The target is a PTS EIIA type-2 domain-containing protein.

Target sequence: MTQVIYEELLIIQSKAQTKRQILKELTKLMTDKGVITDTESFLDDVYQREAEGATGIGQGIAIPHGKSPSVRQTVIAAATLADPIPWETLDDRPVEIVILFAVQEGDKNKGHLQLLQKIAVLLARERFIKELKKAASIEELYILLTQND

Starting binder sequence: SEQEELMEEFFEVGEELLDAVEDGESEEYIDELADEALDILKKMIDASENGVLAGPIAALGFLLNPLYPINPELAKRIEKEYKEMVKEYEANN

Modelled complex:
């Protein structure tokens, strides 16, 4: 399986105070790694998708998406936030964990859906959510996100 | 596990729903697929333990995100019915 999660794309205790700030931080990590070639184009797609539907899934977690020709490979970037921030959510609670999906334009829906399904399965587990909120290091967050069922 | 099986079914029906909307299938067929997706979602919510709904909610978000630009009225209907399911779950648990 192609690697989609990298320690270089993870942040622990980000000091971002707004949705825009954390999305920019995570996208910069992807641009710095070379997996995204056009930061502004990708961010515009993410913002458009945010305006079209809620990505705050509740319990302090948001799962924003971007799909763009500027994405060279499908990856996940993730952050824990030092302080919960405002985000449009289904349970009206602020967000403290952001999992940003960058999807390569040429990927067929099957590959993209398999990644989303895996993350959704993990999020169905109470222990996974508790451990995400307690993650204290990039290594710990990486291990949580790359675990198998 | 029951959640994994329901999640697989939800994604399969969700993909078929998105294809049906893009292909311009009948409203009756599209509504049937939406109802099926919502039924599976309700089963996932009802099977959730200790008030942990992030998995079912994530699955719904993955459907609504691509649905909104191509059929916003359907997306809003699905979201409204989901919110009602969550309120019912919370009232009973």
């Amino acid at each position: 399986m192609t690697q989609v999660i990298y320690e270089e794309l993870l942040i622990i205790q980000s000091k971002a105070q707004t949705k825009r700030q954390i999305l920019k931080e995570l996208t910069k990590l992807m641009t710095d790694k070379g997996v995204i070639t056009d930061t502004e184009s990708f961010l515009d797609d993410v913002y458009q998708r945010e305006a079209e539907g809620a990505t705050g899934i509740g319990q302090g977690i948001a799962i924003p998406h971007g799909k763009s020709p500027s994405v060279r490979q499908t990856v996940i970037a993730a952050a824990t936030l030092a302080d919960p921030i405002p985000w449009e959510t289904l349970d009206d609670r602020p967000v403290e964990i952001v999992i940003l999906f960058a999807v390569q334009e040429g990927d067929k829906n099957k590959g993209h859906l398999q990644l989303l399904q895996k993350i959704a399965v993990l999020l169905a587990r109470e222990r996974f959510i508790k451990e995400l909120k307690k993650a204290a290091s990039i290594e710990e967050l990486y291990i949580l996100l790359t675990q198998n069922d | 596990s029951e959640q994994e099986e329901l999640m697989e079914e939800f994604f399969e029906v969700g993909e078929e729903l998105l294809d049906a909307v893009e292909d311009g299938e009948s409203e009756e067929y599209i509504d049937e697929l939406a109802d099926e997706a919502l039924d599976i979602l309700k089963k996932m919510i009802d099977a959730s333990e200790n008030g942990v709904l992030a998995g079912p909610i994530a699955a719904l978000g993955f459907l609504l995100n691509p649905l909104y630009p191509i059929n916003p009225e359907l997306a809003k209907r699905i979201e409204k019915e989901y919110k009602e399911m969550v309120k019912e779950y919370e009232a009973n648990n």

The site spans a target helix bearing L113, L116, Q117 and A120, and a neighbouring surface that includes R49, H65 and L90. The binder approaches mainly with helices 1 and 3. Every structure and effect described here comes from computation, with nothing measured.

## Variant 1: E15Q and A58R

Problem: Should E15Q with A58R go into the affinity-maturation round?

Solution: No; the pair is predicted to undermine binding. In the parent sequence, helix 1 residue E15 rests against target L113, and helix 3 residue A58 against target A120. The variant cannot be placed reliably. Arginine may crowd the interface, but neither substitution is tested alone.

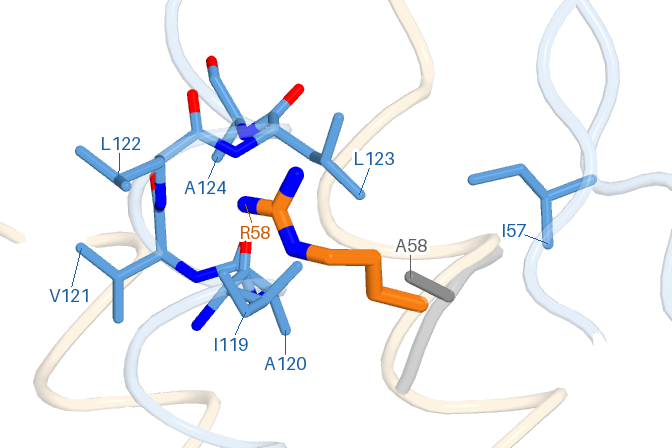
A58R overlaid on the earlier pose near target A120 and L123, with the old side chain gray, the new orange and target residues blue. Dashes in these pictures mark polar contacts in a single prediction; some don't hold up in repeat predictions, and the text doesn't count them.

## Variant 2: A58V

Problem: What is the expected affinity change for A58V?

Solution: A decrease, so the parent sequence stays. Again no trustworthy pose emerges. Valine and arginine are both larger than alanine, suggesting little spare room opposite target A120.

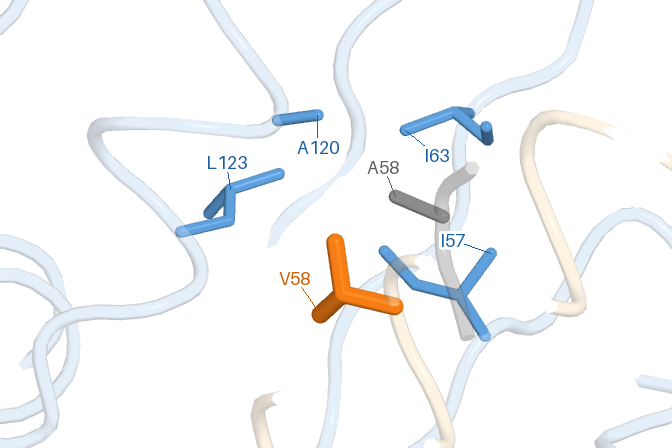
A58V near target I57, I63, A120 and L123.

## Variant 3: G55A

Problem: Would G55A outcompete the parent sequence for the target?

Solution: Yes, it is predicted to, and it becomes the parent sequence. In helix 3, G55 makes a backbone hydrogen bond with target L123, whereas A55 only grazes target A124. The binder shifts, bringing its L18 onto target L113 and its A54 onto target A124. This reseating, or alanine's preference for helices, may account for the gain.

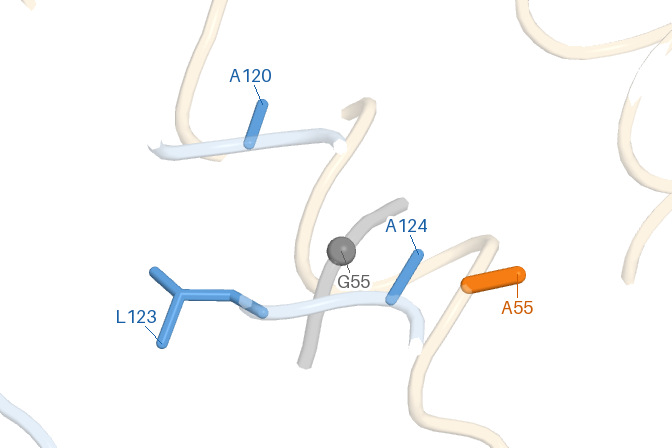
G55A near target A120, L123 and A124.

## Variant 4: E15N and A55M

Problem: Does E15N with A55M reduce binding?

Solution: Yes, the predicted loss is large, and both are dropped. Binder N15 keeps glutamate's hydrogen bond to target Q117. M55 presses more fully on target A124, but binder A54 and A58 lose their contacts with target A124 and A120. Methionine may prop the helix away, though the two effects cannot be separated.

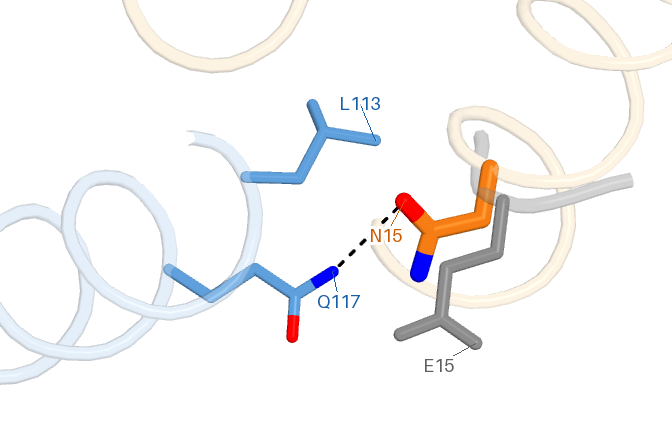
E15N near target L113 and Q117.

## Variant 5: Y82E

Problem: Should Y82E go into the affinity-maturation round?

Solution: No; it weakens modelled binding. Neither residue at this helix 4 position touches the target consistently. The pose shifts: binder F11 and L18 leave target V121 and L113, while binder E4 pairs with target R125 but nears the like-charged D149. The effect appears indirect.

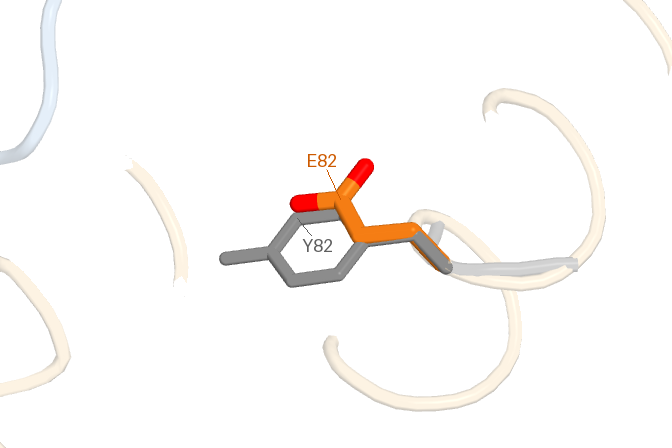
Y82E, with the old binder overlaid on the new pose and no target residue close enough to draw.

## Variant 6: I57M

Problem: What is the expected affinity change for I57M?

Solution: An increase, and M57 is carried forward. In helix 3, the binder's isoleucine touches only the target's own I57. Methionine also reaches target G58 and Q59, perhaps because its flexible, unbranched chain can follow that loop.

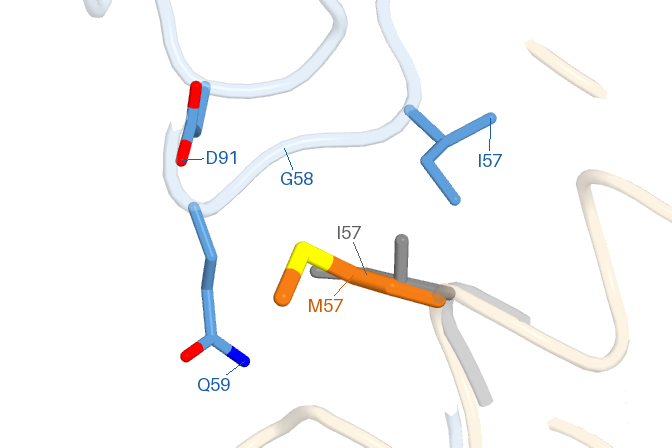
I57M near target I57, G58, Q59 and D91.

## Variant 7: A54R and K76Q

Problem: Would the A54R, K76Q variant outcompete the parent sequence?

Solution: Yes, the prediction favors it, and both substitutions are kept. In helix 3, A54 simply touches target A124. R54 adds a salt bridge to target E126 and hydrogen bonds to target Q59 and the A124 backbone. In helix 4, K76 skims target E52, whereas Q76 hydrogen-bonds to its backbone. Either substitution could contribute.

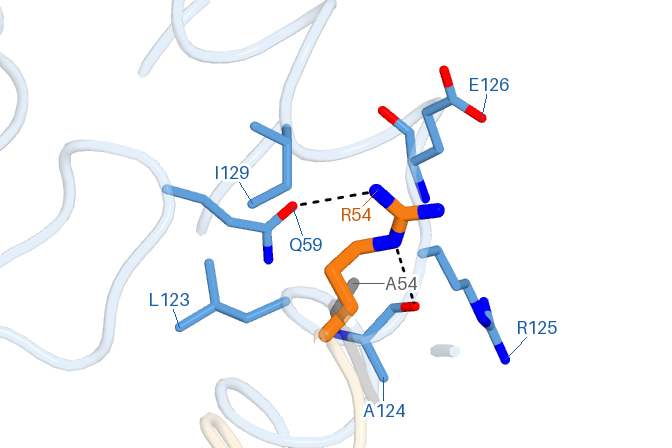
A54R near target Q59, A124 and E126.

## Variant 8: F62M and N65D

Problem: Does F62M with N65D reduce binding?

Solution: Yes, sharply in the prediction, so the parent sequence stands. Both sit in helix 3. F62 lies against target L116 and Q117, and M62 against F101 and L116. N65 hydrogen-bonds to target H65 and the I63 backbone and touches L116. D65 loses those interactions, still resting on H65 and forming a salt bridge with target R49. The pose also shifts.

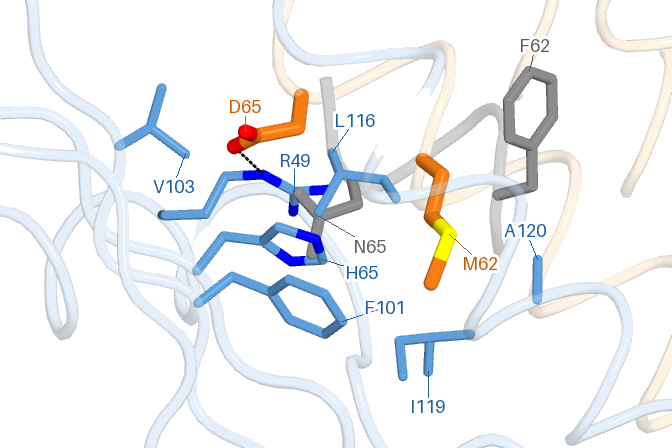
N65D and F62M near target R49, H65, F101 and L116.

## Variant 9: N65D

Problem: Should N65D alone go into the affinity-maturation round?

Solution: No; it is enough by itself for a large predicted loss. Binder D65 pairs with target R49 and hydrogen-bonds to H65, but loses the I63 backbone and L116. Asparagine's amide can donate a hydrogen bond and aspartate's carboxylate cannot, a likely reason that the salt bridge fails to compensate.

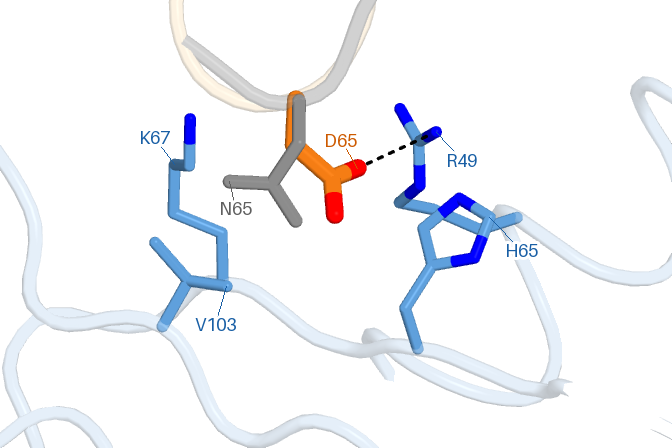
N65D near target R49 and H65, with the old binder overlaid on the new pose.

## Variant 10: M57G

Problem: What is the expected affinity change for M57G?

Solution: None to speak of, and M57 stays. Methionine now covers target I57, G58, L90 and D91, while glycine only brushes I57 and L90. New helix 4 contacts may compensate: binder E79 meets target G53 and A54, and binder Y82 meets target L90.

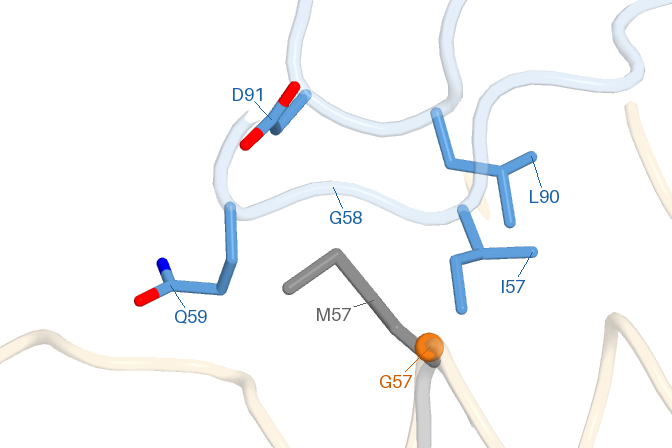
M57G near target I57, G58, L90 and D91.

## Variant 11: E4D

Problem: Would E4D outcompete the parent sequence?

Solution: Plausibly not; they look evenly matched in the prediction, and E4 remains. In helix 1, E4 forms a salt bridge with target R125, while the shorter aspartate finds no lasting partner. That bridge therefore seems dispensable.

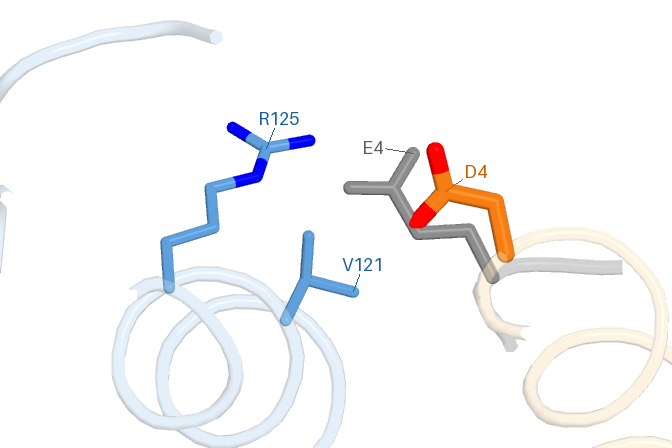
E4D near target V121 and R125.

## Variant 12: M57Y

Problem: Does M57Y reduce binding?

Solution: Yes, computed binding falls steeply, and it is discarded. Binder Y57 keeps target L90 and D91 but loses I57 and G58. Since glycine is tolerated, lost contact alone is a poor explanation; the rigid, bulky ring probably fits badly among these loops.

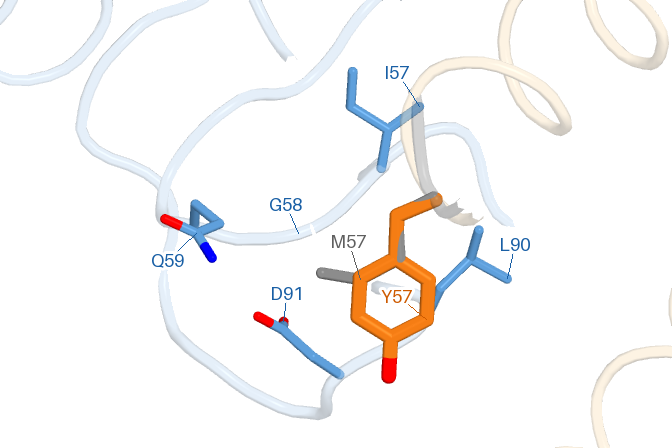
M57Y near target I57, G58, L90 and D91.

## Variant 13: V52N and N65D

Problem: Should V52N with N65D go into the affinity-maturation round?

Solution: No; the pair is predicted to undermine binding severely. Binder loop position 52 has no persistent target contact with either residue. D65 holds target H65 but again loses the I63 backbone and L116. N65D alone is already damaging, so we learn little about V52N.

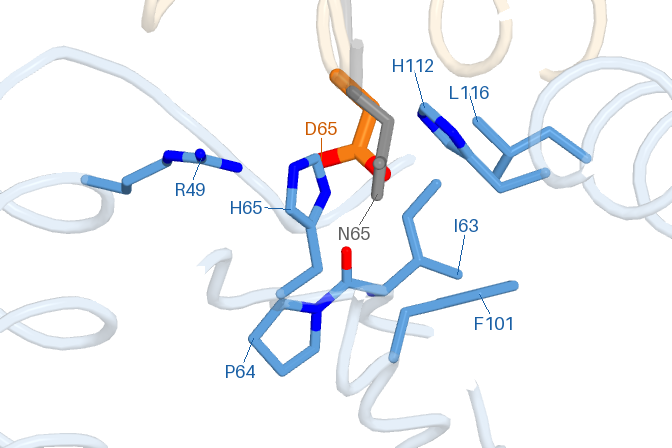
N65D near target R49, I63, H65 and L116.

## Variant 14: Y68E

Problem: What is the expected affinity change for Y68E?

Solution: A large decrease, so Y68 stays. This helix 3 tyrosine lies across target R49, E52 and G53. Glutamate scarcely reaches target E52, and the pose shifts. Losing the ring's broad surface and placing one acid near another probably both hurt.

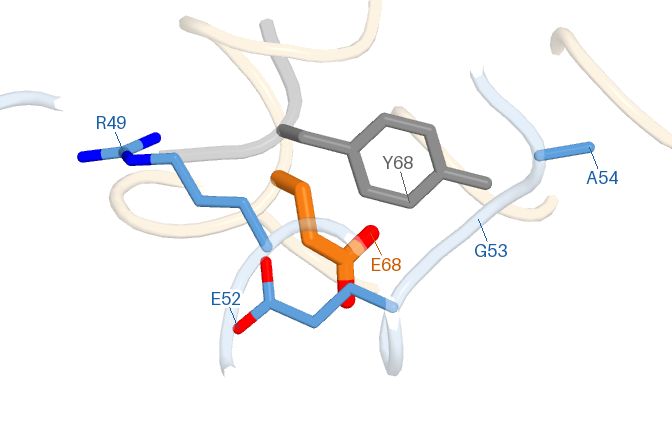
Y68E near target R49, E52 and G53.

## Variant 15: R54L

Problem: Would R54L outcompete the parent sequence?

Solution: No, it is predicted to lose by a wide margin, and R54 is retained. Binder L54 still touches target Q59, A124 and E126, but the hydrogen bonds and salt bridge vanish. Arginine's charged tip seems to supply what nonpolar contact cannot.

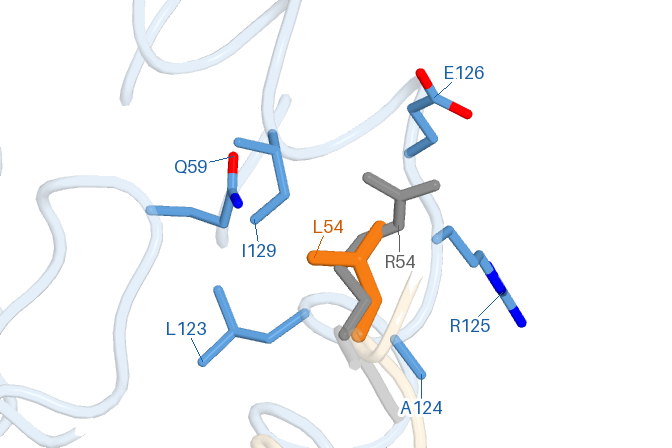
R54L near target Q59, A124 and E126.

## What the target wants

The best design is variant 7, carrying A54R, G55A, I57M and K76Q. Its modelled interface is confident, and its predicted binding is far better than the starting binder's.

Final sequence: SEQEELMEEFFEVGEELLDAVEDGESEEYIDELADEALDILKKMIDASENGVLRAPMAALGFLLNPLYPINPELAQRIEKEYKEMVKEYEANN

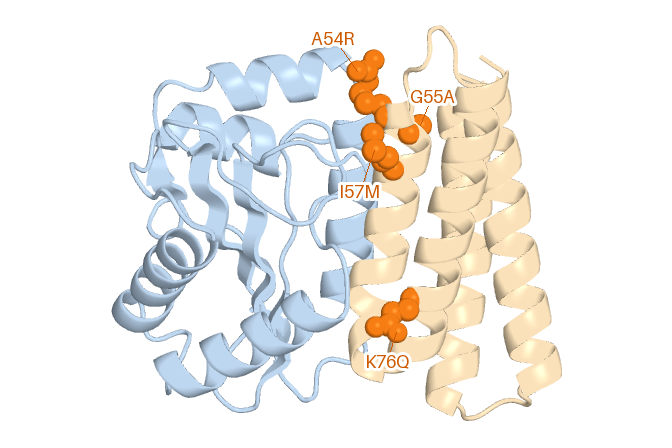
The final complex, with the target pale blue, the binder pale orange and side chains that differ from the start as orange spheres.

The predictions favor an interface carried by binder helix 3: arginine at 54 for target Q59, A124 and E126, asparagine at 65 for target H65 and the I63 backbone, and tyrosine at 68 across target R49, E52 and G53. Alanine suits binder positions 55 and 58. At 57, methionine is preferred to isoleucine, though glycine does about as well as methionine.

Binder M7, F11, L18 and F62 provide nonpolar cover for the target helix from L113 to A124, and binder Q76 bonds to the target's E52 backbone, but none is tested alone. The salt bridge from binder E4 appears optional.

In the binder, the predictions argue against enlarging A58, a bulky ring at 57, leucine at 54, aspartate at 65, and glutamate at 68 or 82.